# Side-chain swaps in a minibinder for an actinomycete HIT domain protein

The target was a HIT domain-containing protein from Actinomycetes.

Target sequence: MVPGKVLVAPRAHVEHAVRDLDEDAYLRLMRTVRRIALAVEAVVPSERTYLLSLGSRQGNAHLHWHIAPLPPGTPYEQQQYHALMTENGVIPWSAQQAADLAGRLRAVLSAHA

Starting minibinder: QSEEELLSKYFTPEELEKIGKSKSKENDVLIFVLPGGSLSSRPAAVFRYNMKTEKFTLLYEAQ

Co-folded model of the target and the binder:
């Protein structure tokens, strides 16, 4: 599992990433997702950003986009699904590292408001 | 399955009180910072972003 993952979820109840949003609502949400993803790339080193919507019947049907920065130099065999699975390891972060990330994102997002 | 159900996967009822409820859901998104990346990880922070006003508000920050 990659460090610095961010979820973006609309507060209105929406489940399906495409069919439950009219075009304006979809574009508005995805414009926001793009803005957040760029902010994450500014503060979390990555070689690429994965964007995922994986709602299911497992208590997570409410629409939420995952923004997952793949760490620089991730080995070939650890790319794609391997990097996303918790069973393949979670890079631990201290509470201080987590707070530092949140603070940097807040600073970046407020500057672009 | 609502935003409250999604939030309950990450927070206790006491923490949910700090986050509060939105009065205008149509333009709000929640942004969860998940440094560990797993469903068992608590968010480091939660922001509200209003897509109409373009304002970010910190709702929760882990201690």

All structures and binding effects here were computed, not measured, and may be mistaken.

## The binder's strands and loops

In round 1, F56N was neither a gain nor a loss in predicted binding relative to the starting design, which remained the working design. On the binder's third strand, F56 had rested against target R35, I36 and L109. Asparagine instead hydrogen-bonded to target R106 and S110, so new polar contacts may have offset the lost packing.

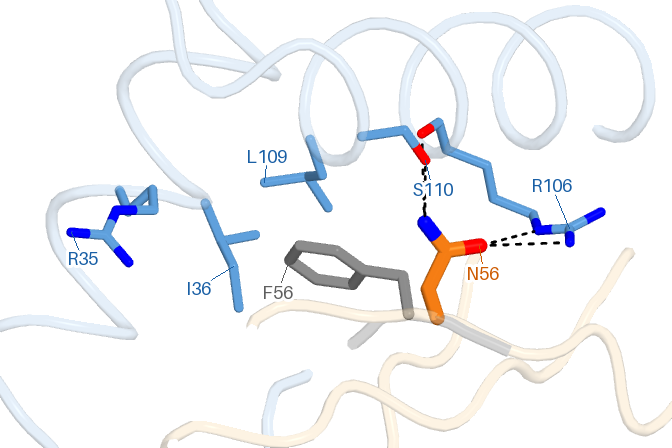
F56N with target R35, I36, R106, L109 and S110, showing the old side chain in gray, the new in orange and target residues in blue. Only one of the repeated predictions is pictured each time, with dashes for its possible hydrogen bonds; a bond that most other predictions lack is treated as absent in the text.

In the presence of G36A, in round 2, modelled binding appeared unaffected. This binder loop glycine had only grazed the target, whereas alanine lay against target W93 and made a backbone hydrogen bond with it. Binder V29 meanwhile lost its packing along target V8 to P10, perhaps cancelling the benefit.

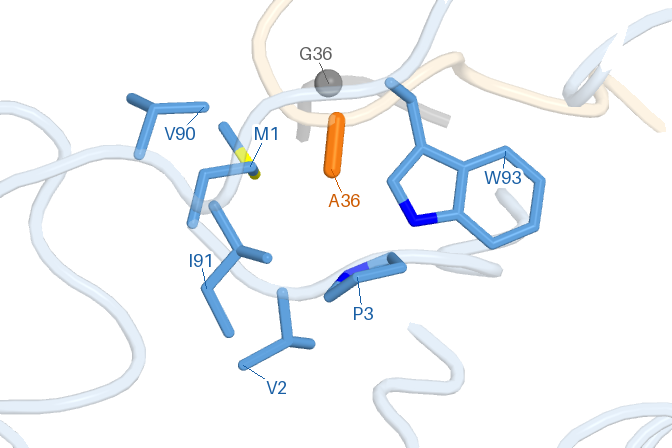
G36A with target M1, V2, V90, I91 and W93.

Round 3 combined K25Y, V33M, L34I and G36W, and this variant was expected to bind about as well as the working design. Tyrosine added contact with target R11 but lost a backbone hydrogen bond to A12. Methionine reached target A102 and tryptophan met V90, while isoleucine stopped packing against K5. Individual gains and losses could have masked one another.

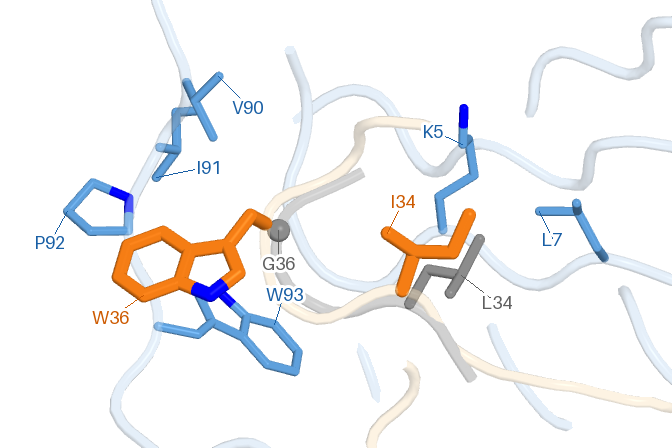
G36W and L34I with target K5, L7, V90 and W93.

Round 4 compared A44L with the working design, and neither emerged as the better predicted binder. Both alanine and leucine, on the binder's second strand, touched target A98. The extra hydrophobic bulk found no new partner, which may explain the tie.

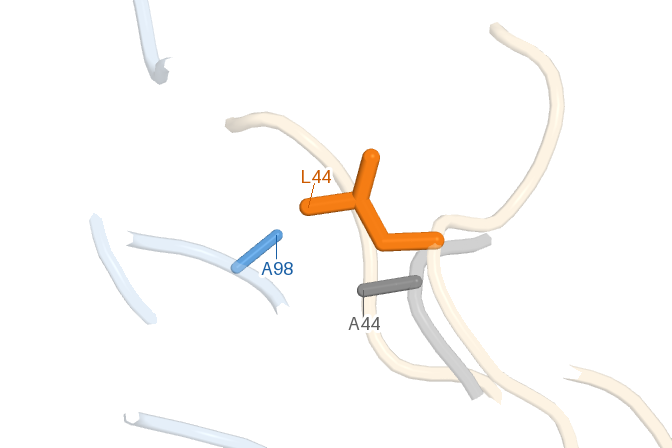
A44L with target A98.

## The binder's first helix and first strand

Round 5 placed K9R in the binder's first helix, and computed affinity roughly matched that of the working design. Lysine had skimmed the target's Q58 to N60 loop. Arginine hydrogen-bonded to the Q58 backbone and leaned on N60, but such bonds compete with water and often yield little.

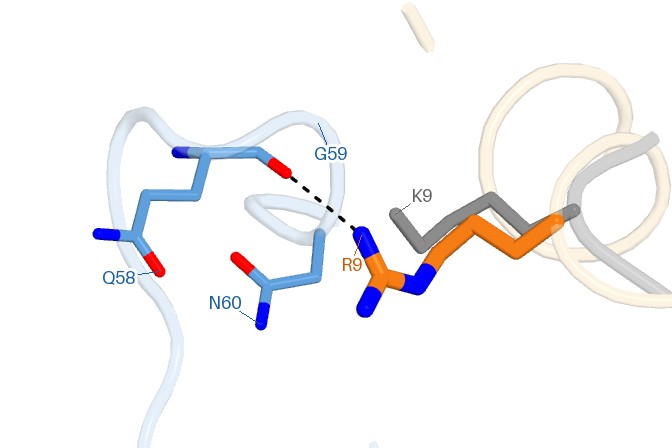
K9R with target Q58, G59 and N60.

With Q1S, in round 6, the binder was expected to bind about as tightly as before. Its terminal glutamine had touched target G59 and A61 and made a backbone hydrogen bond to H13, while serine held no lasting contact. Binder S2 gained a bond to the target A12 backbone, possibly compensating.

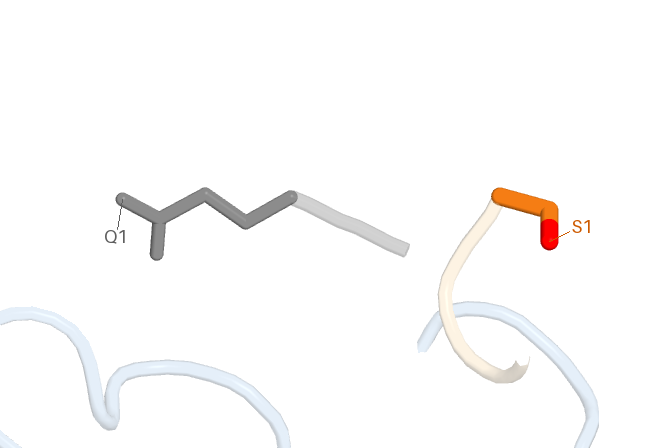
Q1S, with the old binder laid onto the new pose and no target residue near enough to draw.

In terms of predicted binding, L30M in round 7 was no real step forward or back. Both residues, on the binder's first strand, paired with the backbone of target A9 and lay against R11. Flexible and similar in size, methionine apparently did leucine's job.

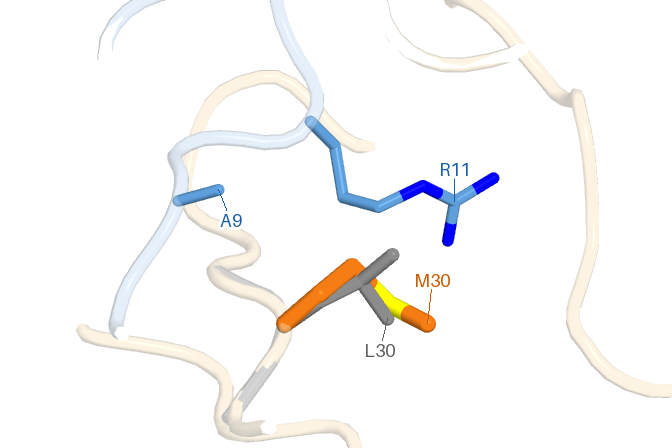
L30M with target A9 and R11.

In round 8, with S2G, L6F, F32L and E54K present, modelled binding appeared greatly enhanced, and this variant became the working design. In the binder's first helix, L6 had touched only target H64, whereas phenylalanine also reached N60 and H62. A flat aromatic ring generally packs well against histidines.

Binder L32 kept the backbone pairing and packing with target L7, and binder positions 2 and 54 stayed at the fringe of the interface. The contacts pointed toward F6, but this round alone could not assign credit.

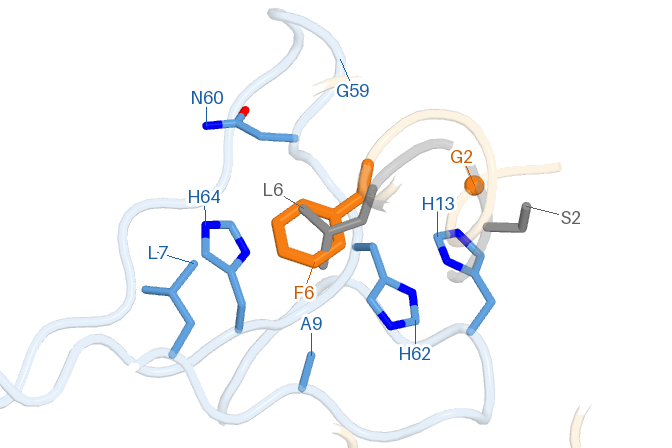
L6F and S2G with target H13, N60, H62 and H64.

The F6T variant of round 9 was predicted to bind far less tightly than the working design. Threonine touched target A9 and gave up N60, H62 and H64. It was probably too small to span that surface, and new hydrogen bonds from binder E5 to the same target loop did not make up the difference.

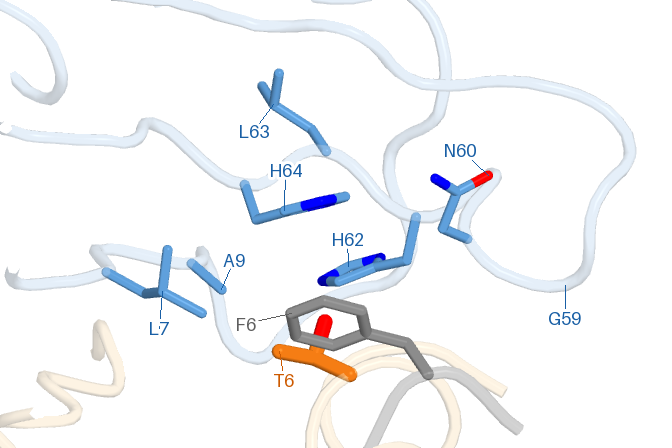
F6T with target A9, N60, H62 and H64.

Of the working design and round 10's L34Q variant, the better predicted binder was the variant, and it was carried forward. Just past the binder's first strand, glutamine kept leucine's backbone pairing with target K5 and its contact with L7. It also hydrogen-bonded to K5, as an amide can and a hydrocarbon side chain cannot.

Further along the loop, binder G36, G37 and S38 gained hydrogen bonds to target I91, V2 and T86, respectively, although binder P35 lost its bond to target G4. The benefit may therefore have involved the whole loop.

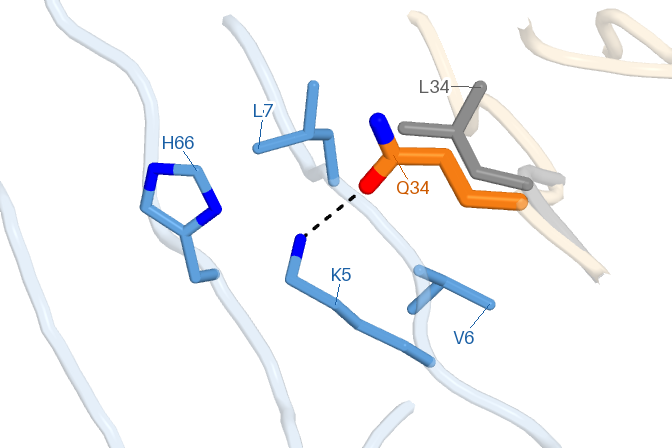
L34Q with target K5, V6, L7 and H66.

Round 11 put F6E on the binder, and computed affinity fell far below that of the working design. F6 had covered target N60, H62 and H64 and by now shared a backbone hydrogen bond with G59. Glutamate merely brushed H62. Its charged tip, costly to strip of water, seemed a poor substitute for the ring.

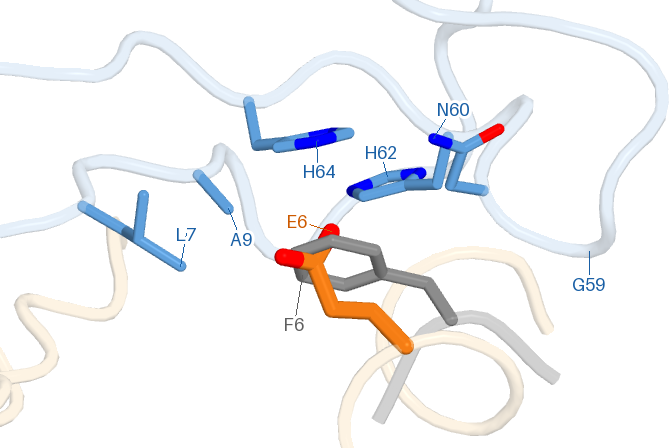
F6E with target G59, N60, H62 and H64.

## Around the target's R11 and histidines

With K25I, in round 12, the binder was expected to bind less tightly. This binder loop lysine had stretched along target R11 and A12, while isoleucine scarcely reached R11. Lysine's long carbon chain can supply packing, and the shorter, branched replacement may have lacked the reach.

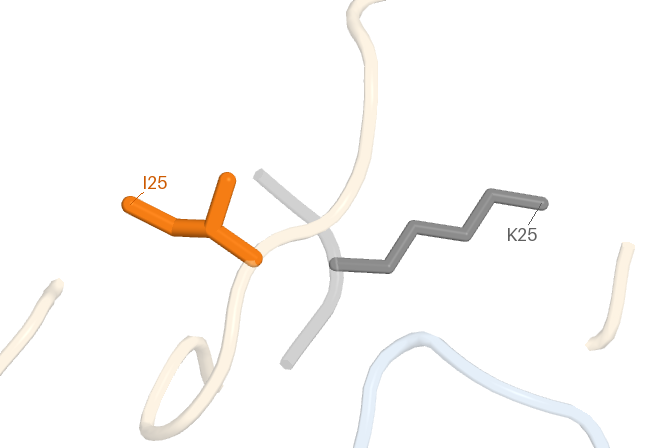
K25I, with the old binder overlaid on the new pose and no target residue close enough to show.

For predicted binding, F6L in round 13 was a large step backward from the working design. Leucine retained target N60 and H64 but lost H62 and the backbone bond to G59. By undoing a single swap from round 8, this round showed that F6 mattered in its own right and suggested that hydrophobicity alone was insufficient.

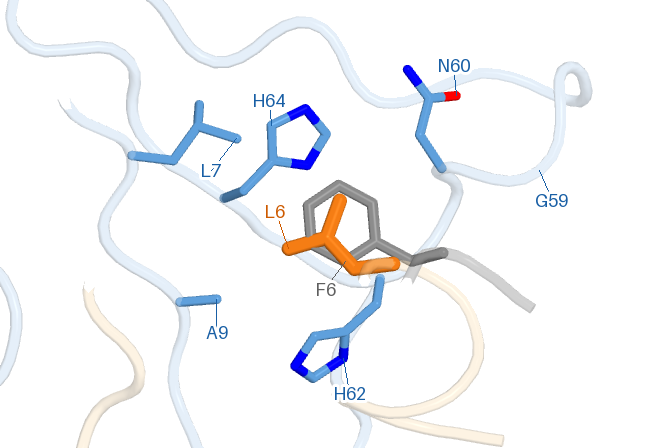
F6L with target G59, N60, H62 and H64.

In the presence of G20Y, N27Q, L32F and L39F, in round 14, modelled binding appeared sharply diminished. Binder Y20 added packing against target R11, binder Q27 had no stable partner, and binder F32 kept the contacts with target L7. In the binder's loop, F39 retained target L54, H66 and L84 and added L52, Y81 and M85.

Yet binder F6 lost target H62, and binder E3 stopped packing against target R11. The added bulk may have displaced the helix, though no single swap could be blamed.

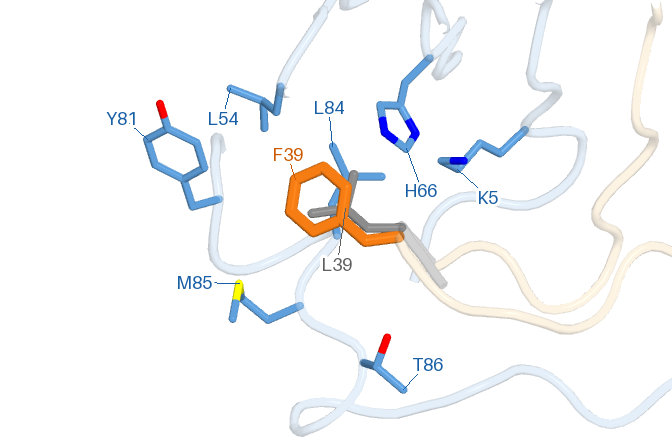
L39F with target L54, H66, Y81, L84 and M85.

Round 15's L30F variant was predicted to bind much less tightly than the working design. Phenylalanine kept leucine's contacts with target A9 and R11, so the local contacts did not explain the drop. Binder E3, E5 and F6 lost contacts with target H62 or G59, hinting that the rigid ring disturbed the helix.

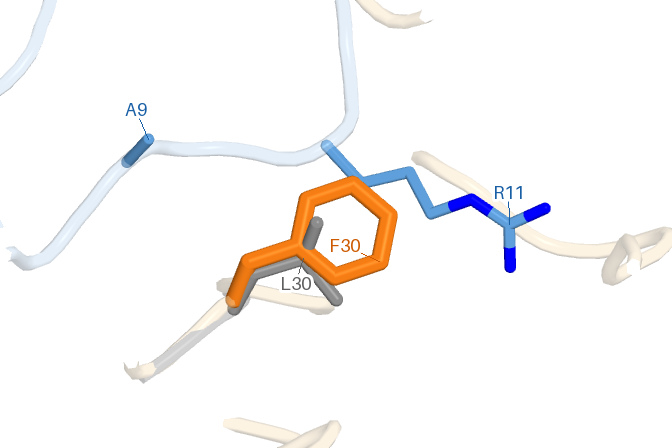
L30F with target A9 and R11.

## The target's helices and flanking loops

Between the working design and the M51S variant of round 16, the working design was by far the better predicted binder. From a binder loop, M51 had lain across target R28, L29 and T32. Serine still touched T32 and hydrogen-bonded to it, and its backbone bonded to R35, but R28 and L29 were left behind. Those bonds apparently could not replace methionine's broad nonpolar surface, and the binder's helix lost contacts too.

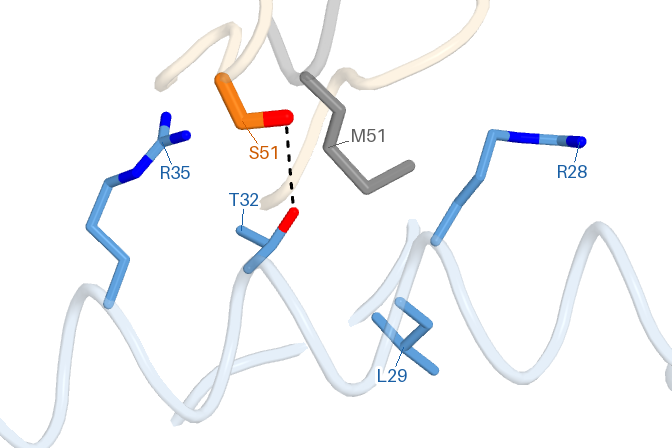
M51S with target R28, L29, T32 and R35.

Round 17 introduced F56I, and computed affinity increased, making this the working design. By now F56 packed only against target L109. Isoleucine kept that contact and added both packing and a backbone hydrogen bond with R106, while binder Y49 and K54 settled against target L109 and R35, respectively. Compact and well suited to strands, isoleucine may have let the sheet sit more snugly. Asparagine had also reached R106, in the starting design, but had sacrificed L109.

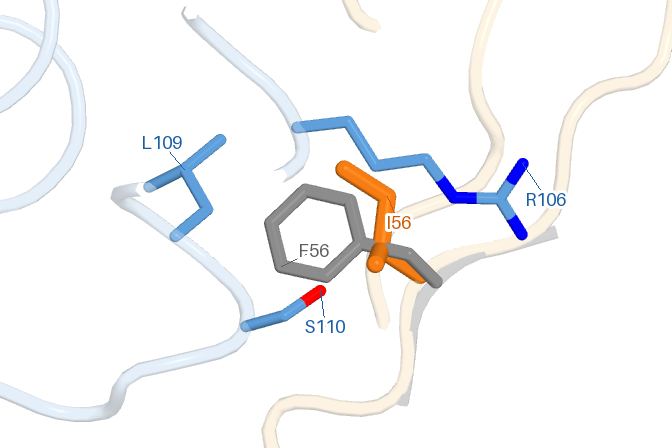
F56I with target R106, L109 and S110.

With L39Q, in round 18, the binder was expected to bind far less tightly. Leucine had nestled among target L54, H66 and L84 and paired with the L84 backbone. Glutamine made no persistent contact, and binder Q34 and G36 also lost hydrogen bonds. This largely nonpolar patch probably disfavored the amide, leaving the loop without its anchor.

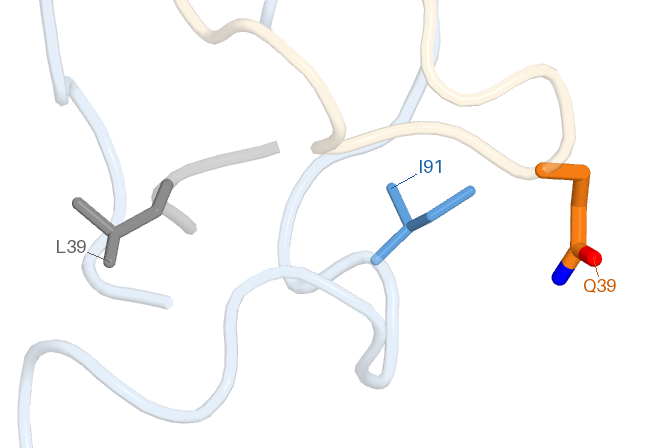
L39Q with target I91, the old binder laid onto the new pose.

Round 19 tried F6E on the updated working design, and in terms of predicted binding it was a large step backward. Glutamate rested against target H62 this time but still lost N60, H64 and the backbone bond to G59. Reaching H62 alone apparently could not replace the ring's wider coverage.

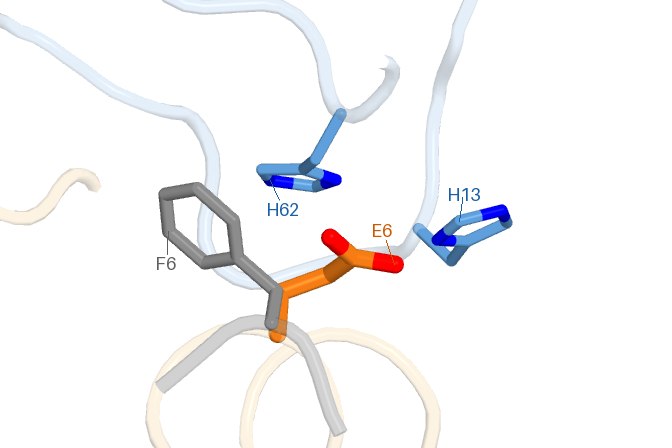
F6E with target H13 and H62, the old binder laid onto the new pose.

## The interface as a whole

The best design came from round 17 and carried S2G, L6F, F32L, L34Q, E54K and F56I. It was predicted to bind far better than the start, with a confidently modelled interface.

Final sequence: QGEEEFLSKYFTPEELEKIGKSKSKENDVLILVQPGGSLSSRPAAVFRYNMKTKKITLLYEAQ

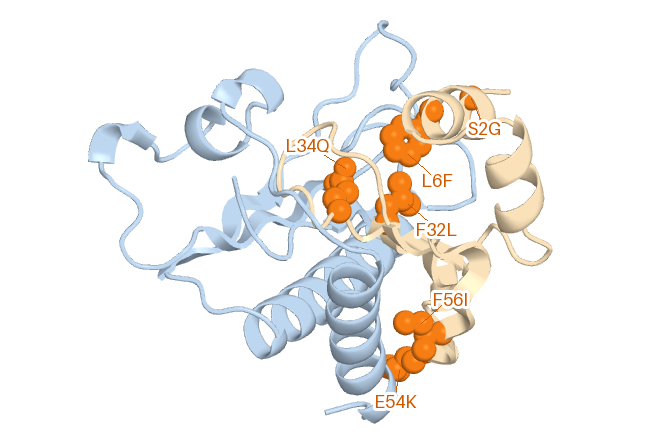
The final complex, with the target in pale blue, the binder in pale orange and side chains that differ from the start as orange spheres.

The predictions favored a binder whose residues 28 to 34 paired, backbone to backbone, with target K5 to R11, with well-fitted side chains around that core. These were phenylalanine at binder position 6 against target N60, H62 and H64, leucine at 39 among target L54, H66 and L84, and methionine at 51 across target R28, L29 and T32. They also favored glutamine at binder position 34, bonding to target K5, isoleucine at 56, bridging target R106 and L109, and a long side chain such as lysine at 25.

The models argued against threonine, glutamate or leucine at binder position 6, polar replacements at 39 and 51, isoleucine at 25 and phenylalanine at 30. The single swaps at binder positions 1, 9, 36 and 44 made little difference. Extra contacts alone were an unreliable guide, and the predictions rewarded side chains that suited their own patch while leaving the other anchors in place.